# Fitting a minibinder to the helices and strand of a DUF7793 protein

An exposed, greasy helix offers a binder plenty of surface to bury but few polar groups to fix its orientation. That was the problem posed by the DUF7793 domain-containing protein from Owenweeksia hongkongensis, whose N-terminal helix, rich in leucine, isoleucine and phenylalanine, leads into a more polar loop and strand. No binding measurements enter this account; every structure and outcome was computed.

Target sequence: MSIFALLQLIDIFLMKEILTPKEQMKLLDSGILHCSITENAYLDVEDGRAIIEGVQAIYNGKKIPVFVDIRNAKGASSECRRLFQGKEIAKYQNACALLVDSPLTKLLGSFFLGLNKTEFPTRLFTNQNKALEWLKSYA

Starting minibinder, 83 residues: SSREFRESVRGVPTEELRAILRRLRSALRALRLHHRDPEAFYAQVSEQVRQRAEAMSRRELREFIRMVEDGIAAVEAELARRA

Backbone model:
Amino acid sequence: MSIFALLQLIDIFLMKEILTPKEQMKLLDSGILHCSITENAYLDVEDGRAIIEGVQAIYNGKKIPVFVDIRNAKGASSECRRLFQGKEIAKYQNACALLVDSPLTKLLGSFFLGLNKTEFPTRLFTNQNKALEWLKSYA
Amino acid sequence: SSREFRESVRGVPTEELRAILRRLRSALRALRLHHRDPEAFYAQVSEQVRQRAEAMSRRELREFIRMVEDGIAAVEAELARRA
């Protein structure tokens, strides 16, 4: 086992990292939940529930800003998207930043993901540092 | 293993090794607190961490502590080699 595998084990045990078949979620020291999606994953409703359960497990009375790297995702079902736009997750989450791979994907993603219908501010970014900087105002 | 830990730290920048050492030492303090005074540990952690800690056998906890101690020793040895 490498030193990095040991650190990951510690993070999993202390609830700083959550792993599912399609998602890796890690609570950063800044209070931002960092989520990445496995390459070519398509998210169905059960994957959306796993994310909500992960946010609930980390929630400690203060709503959590969430960063999601979706550059490698194929998409999500309408049921999964509704979970992310719904009032249930808004009990635990106060902002969402989505990382996409290009300015064109950012424009189309804003239009197709229904980001104007979310219960909390949701924005698309092409730069991870800018996304995390924006989220700090909600931490 | 201690050998694998030492191999894995060889190429890591010194500043990152110091951060890793702080994280390992913090984890070791938490695990040792759990081992010696579970109620004090439970008061400092979330319900989900408490459930995992309660589910861990005394043998498993001692092995986890030993792994973290070995990781610390490997990082310390590498920092000393660079000094």
């Amino acid at each position: 086992m490498s030193i990095f595998a040991l650190l990951q084990l510690i993070d999993i045990f202390l609830m700083k990292e959550i792993l599912t078949p399609k998602e890796q979620m890690k609570l950063l020291d800044s209070g931002i939940l960092h989520c990445s999606i496995t390459e070519n994953a398509y998210l169905d409703v059960e994957d959306g529930r796993a994310i909500i359960e992960g946010v609930q497990a980390i929630y400690n009375g203060k709503k959590i800003p969430v960063f999601v790297d979706i550059r490698n995702a194929k998409g999500a079902s309408s049921e999964c998207r509704r979970l992310f736009q719904g009032k249930e997750i808004a009990k635990y989450q106060n902002a969402c930043a989505l990382l996409v791979d290009s300015p064109l994907t950012k424009l189309l993603g804003s239009f197709f993901l229904g980001l104007n219908k979310t219960e909390f501010p949701t924005r698309l970014f092409t730069n991870q540092n800018k996304a995390l900087e924006w989220l700090k105002s909600y931490a | 293993s201690s050998r694998e830990f030492r191999e894995s730290v060889r190429g890591v920048p010194t500043e990152e090794l110091r951060a890793i050492l702080r994280r390992l030492r913090s984890a070791l303090r938490a695990l040792r607190l759990h081992h010696r005074d579970p109620e004090a540990f439970y008061a400092q952690v979330s319900e989900q961490v408490r459930q995992r800690a309660e589910a861990m056998s005394r043998r498993e906890l001692r092995e986890f502590i030993r792994m973290v101690e070995d990781g610390i020793a490997a990082v310390e040895a590498e920092l000393a080699r660079r000094a």

Each candidate carried mutations in the binder and was compared with the current lead, the best design up to that point.

## Around the target's N-terminal helix

Q48N/R52S/V75A ranked lower than the starting design. Q48 had rested against target M15 and A57, R52 had hydrogen-bonded to the backbone of target I12 and lain against F13, and V75 had covered target I3. All three replacements were shorter and may have lacked the reach, but no reliable binding geometry emerged to show which mattered.

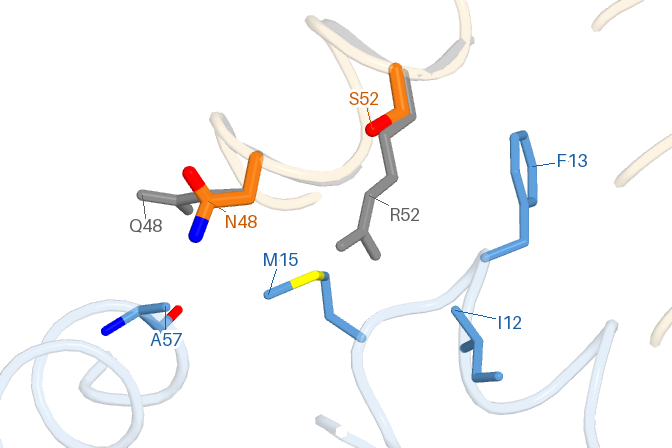
R52S and Q48N, overlaid on the earlier pose, near target I12, F13, M15 and A57, with old side chains gray, new ones orange and target residues blue. Dashes in these pictures mark polar contacts in a single prediction; the text counts only contacts that most of the models share.

A27Y was predicted to weaken binding. The alanine's methyl group had sat against target I10, and with tyrosine there the binder could not be placed with confidence. There was probably too little room for a ring.

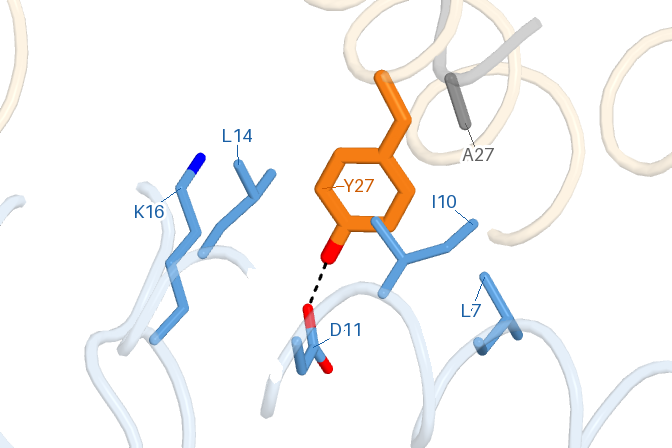
A27Y beside target L7, I10, D11, L14 and K16.

F64Y/V75T also ranked lower. F64 had nestled among target L9, I10 and F13, while V75 met target I3. Each mutation brought a hydroxyl into a nonpolar contact, where burial can be costly, but the complex was too uncertain to implicate either one.

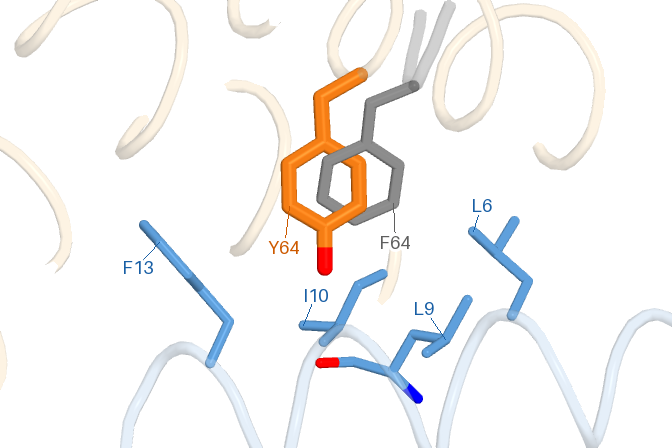
F64Y among target L6, L9, I10 and F13.

R52I, tried alone, was predicted to weaken binding and gave no dependable pose. Isoleucine is hydrophobic, but its side chain cannot donate arginine's hydrogen bond to the backbone of target I12. That bond, or arginine's long reach across target F13, seemed to help locate the binder.

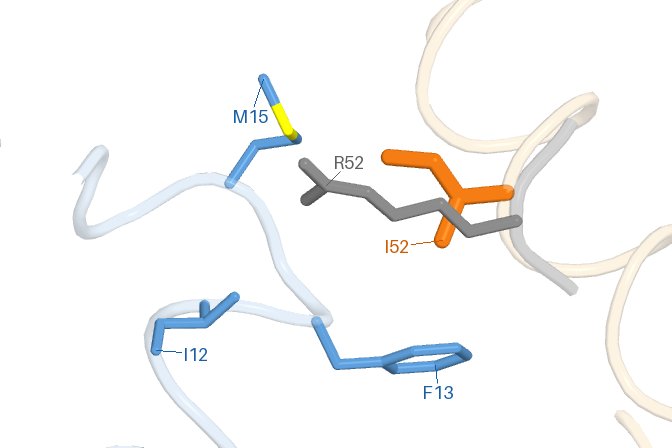
R52I, overlaid on the earlier pose, near target I12, F13 and M15.

H35R/R52N/E54Q ranked lower too, its placement again unresolved. Binder H35 and E54 had made no persistent target contact, leaving R52 as the likeliest cause, perhaps because asparagine was too short to reach target I12. The starting design remained the current lead.

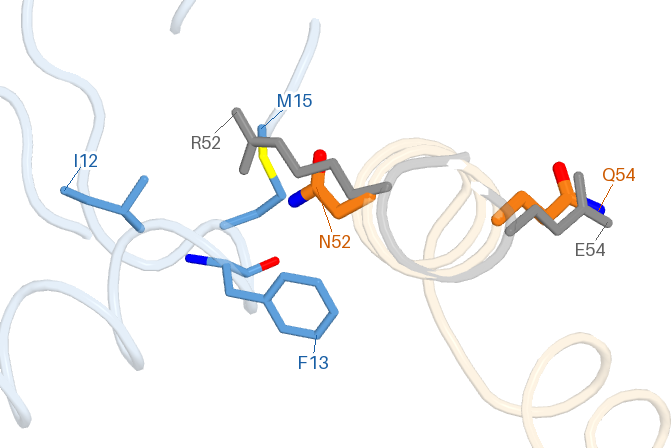
R52N and E54Q, overlaid on the earlier pose, with target I12, F13 and M15.

## The target's strand and the helix beside it

R29Y ranked far higher and became the current lead. The arginine had found no lasting partner, whereas tyrosine lay against target L19, T20 and P21. A broad ring suits leucine and proline surfaces, and it plausibly gave the binder a foothold beyond the N-terminal helix. Elsewhere, binder R22 gained a salt bridge to target E53, and binder R23 gained a hydrogen bond to the backbone of target M15 while escaping the like charge of target K26.

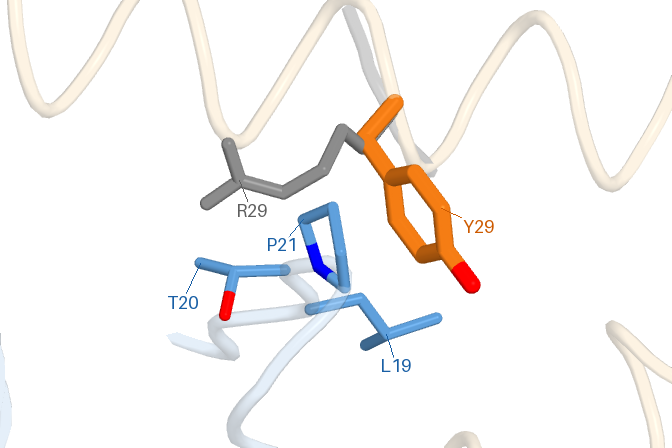
R29Y against target L19, T20 and P21, with the old binder overlaid on the new pose.

A19G left the ranking essentially unchanged and was not kept. Alanine and glycine both only grazed target E53, so the methyl group apparently contributed little.

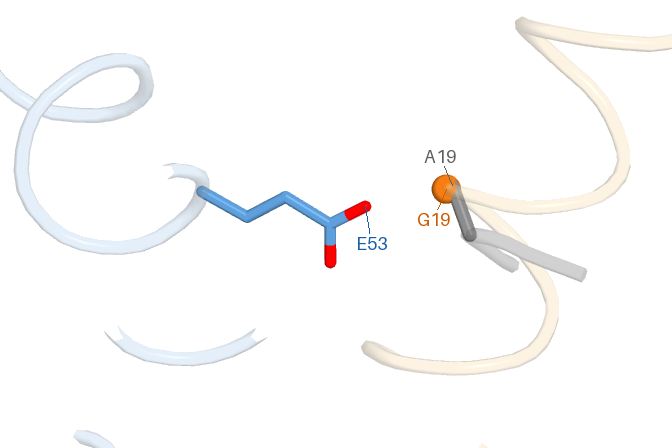
A19G near target E53.

Q44R/M67L was predicted to strengthen binding, and both mutations were carried forward. Q44 had simply leaned on target L19 and Q24. Arginine kept those contacts and added hydrogen bonds to Q24 and to the backbone of target T20, a natural use for a long donor beside a strand. L67 retained methionine's contact with target M1 and also reached L6. These gains came despite the loss of a few other contacts, including R23's bond to target M15, and the credit could not be divided between the mutations.

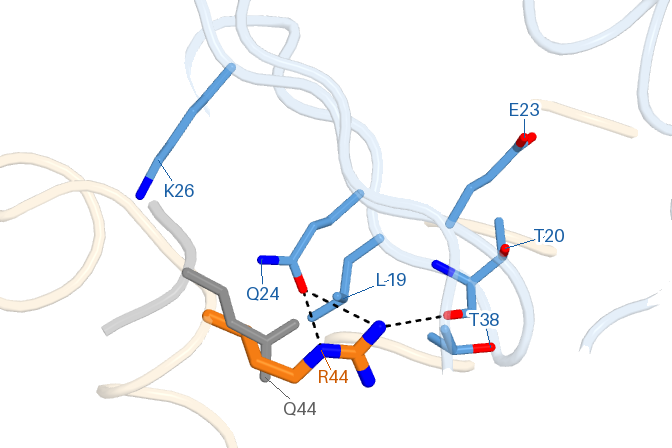
Q44R with target L19, T20, E23, Q24, K26 and T38.

Next, F5Y/S26F ranked higher and became the current lead. Y5 covered target M1, S2, I3 and L6 just as phenylalanine had. Position 26 traded serine's hydrogen bond to the backbone of target L19 for a ring spanning target I18, T20, E53, G54 and A57. Small residues such as glycine and alanine leave room on a helix face, so F26 looked like the main contributor, though it was not tested alone. Binder R44 also gained a bond to the backbone of target E23, while binder R22 lost its salt bridges and met target Q56.

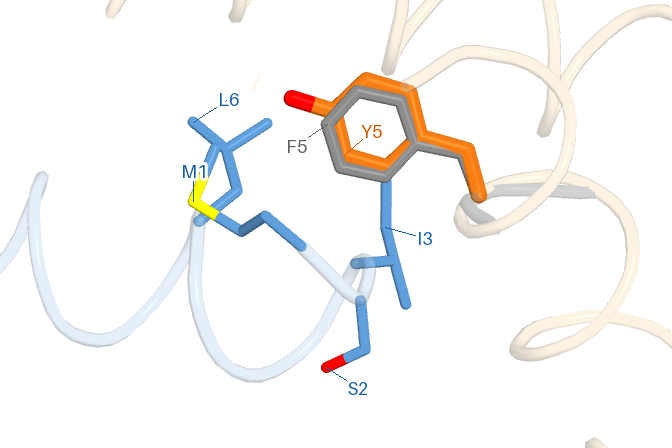
F5Y beside target M1, S2, I3 and L6, with the old binder overlaid on the new pose.

R44Q/E54Q ranked far lower. Back at glutamine, position 44 merely brushed target L19, T20 and Q24, and its hydrogen bonds to T20, E23 and Q24 were gone. Binder position 54 stayed out of steady contact either way, which pointed to the missing arginine.

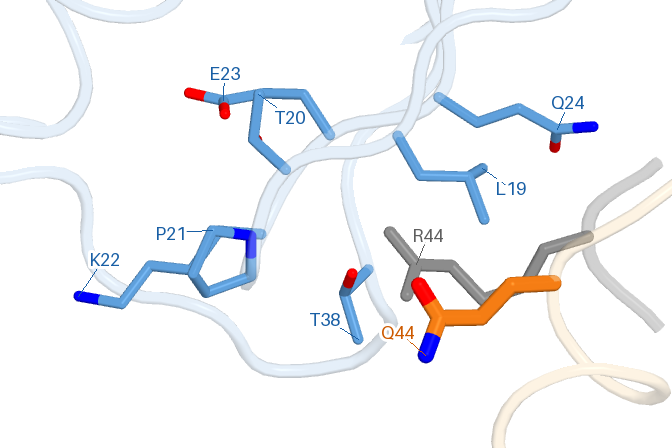
R44Q beside target L19 through Q24 and T38.

R22L/R44Q was predicted to weaken binding greatly. The binder shifted, and Q44 lay against target L19 and T20, with a main-chain hydrogen bond to L19 in place of arginine's network. L22 met target I58, whereas R22 had contacted E53 and Q56. Binder F26 also lost hold of target T20, E53 and G54, suggesting that the mutations had disturbed the seating of this whole region.

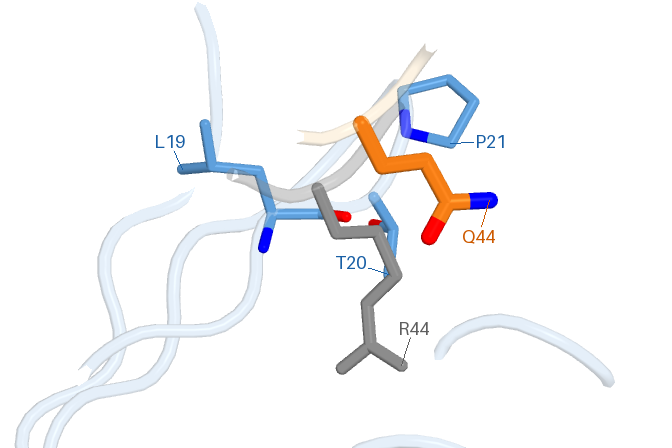
R44Q near target L19, T20 and P21, with the old binder overlaid on the new pose.

A19V/R22L/E63A ranked higher, and all three mutations entered the current lead. L22 stayed against target E53 and Q56 without arginine's hydrogen bond to Q56, presumably using the nonpolar stems of those side chains. V19 came into faint contact with target Q56 and A57, and binder position 63 had no steady partner before or after. The contacts did not clearly explain the gain. Leucine at 22 was evidently acceptable alongside R44, which cast further suspicion on R44Q in the previous candidate.

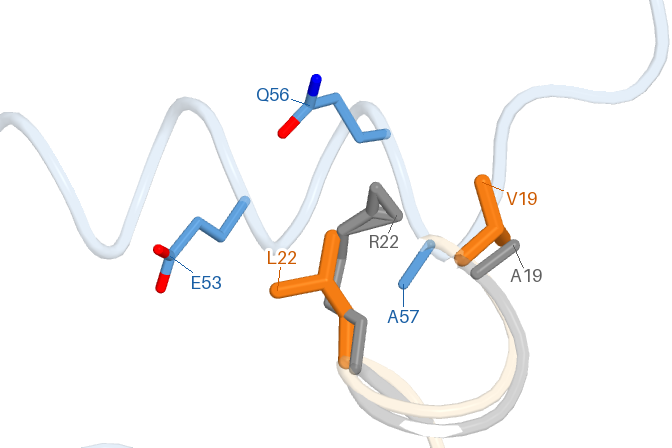
R22L and A19V facing target E53, Q56 and A57.

## From the target's N-terminus to its strand

V9I/V49I made no appreciable difference to the ranking and was set aside. Binder I9 touched target I3 as valine had, while I49 kept target L14 and E17 but lost M15. Contact with target I3 also passed from binder L24 to I20. The extra carbons seemed to rearrange the packing without improving it.

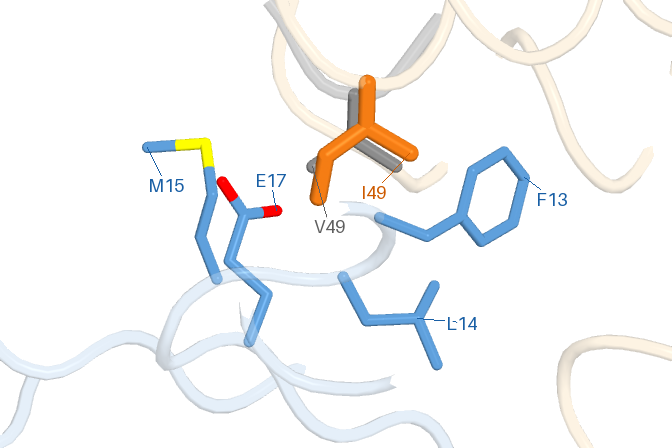
V49I with target F13, L14, M15 and E17.

S8Q/V45P ranked far lower. Q8 preserved serine's contact with target S2 and its hydrogen bond to the backbone of I3, but P45 lost valine's contact with target L19. The binder moved toward target I58 and N60, and its E4 and Y5 let go of target M1. Proline restricts the backbone and may have distorted the loop next to R44, although the two mutations were not separated.

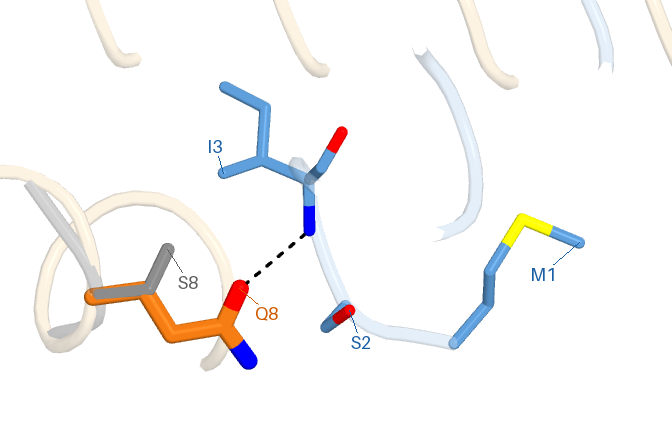
S8Q near target M1, S2 and I3, with the old binder overlaid on the new pose.

For Y5F/L67I, predicted binding was about the same, and the current lead stood. Either ring at position 5 covered the same target residues, supporting the view that S26F had driven the earlier gain. I67 touched target L6 where L67 had touched M1, and binder V68 lost target I10, at no evident net cost.

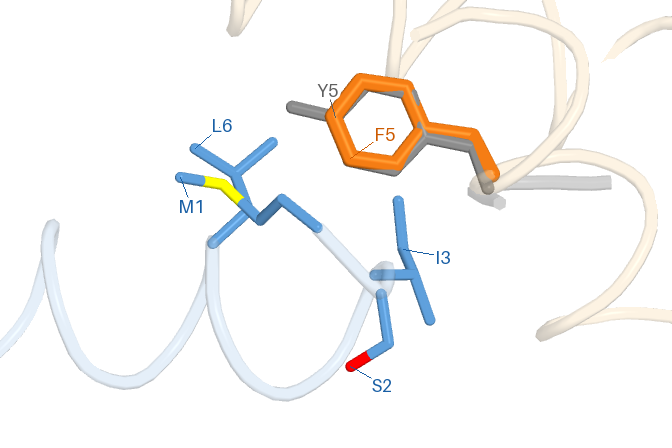
Y5F against target M1, S2, I3 and L6.

F64Y, this time alone, ranked level with the current lead and was not adopted. Tyrosine kept the contacts with target L9, I10 and F13 and added hydrogen bonds to the backbone of L9 and I10, while binder V68 lost target I10. The new bonds may only have repaid the cost of burying a hydroxyl. The earlier result for F64Y/V75T could therefore have reflected V75T, or the different design in which it was tried.

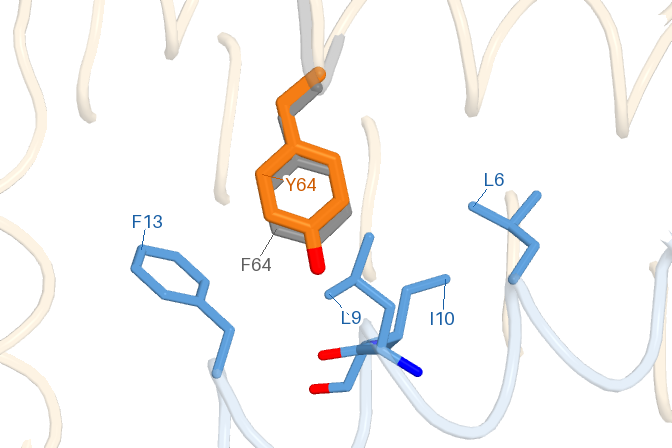
F64Y with target L6, L9, I10 and F13.

S8A/F26T/R44S was predicted to weaken binding sharply. A8 lost serine's hydrogen bond to the backbone of target I3, and T26 retained only target T20 from the ring's broad footprint. S44 still touched target L19 and bonded to Q24, but no longer bonded to the backbone of T20 or E23. Any of these losses could have contributed.

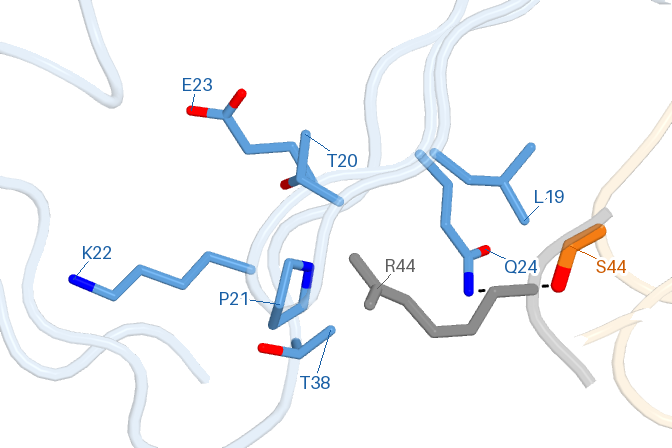
R44S beside target L19 through Q24 and T38.

## What the target asks of a binder

The best design was the one produced by A19V/R22L/E63A. It carried F5Y/A19V/R22L/S26F/R29Y/Q44R/E63A/M67L relative to the start, ranked far higher, and had a confidently predicted interface.

Final sequence: SSREYRESVRGVPTEELRVILLRLRFALYALRLHHRDPEAFYARVSEQVRQRAEAMSRRELRAFIRLVEDGIAAVEAELARRA

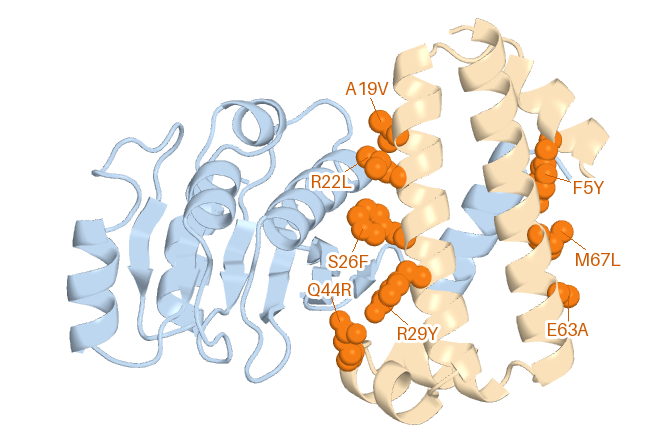
The final complex, with the target pale blue, the binder pale orange and side chains that differ from the start as orange spheres.

Along the target's N-terminal helix, the predictions favored a nonpolar cradle, with aromatic rings at binder positions 5 and 64, aliphatic side chains at 9, 20, 24, 49, 67, 68 and 75, and a small residue at 27. Phenylalanine and tyrosine served about equally at 5 and 64 in the later designs. Polar contacts bordered this cradle, with binder E4 and S8 bonding to the target's backbone near its N-terminus, R52 to the backbone of target I12, and R23 pairing with target D11.

Beyond that helix, the predictions favored tyrosine at binder position 29 over target L19 to P21, the clearest single gain. They also favored phenylalanine at 26, bridging the strand and neighbouring helix, and arginine at 44, bonding to the strand's backbone and target Q24, though these two were only changed alongside other positions. The changes to avoid, on the same predicted evidence, were a bulky ring at 27 and replacement of R52 and, less firmly because they came in combinations, shorter side chains at 26 or 44 and proline at 45.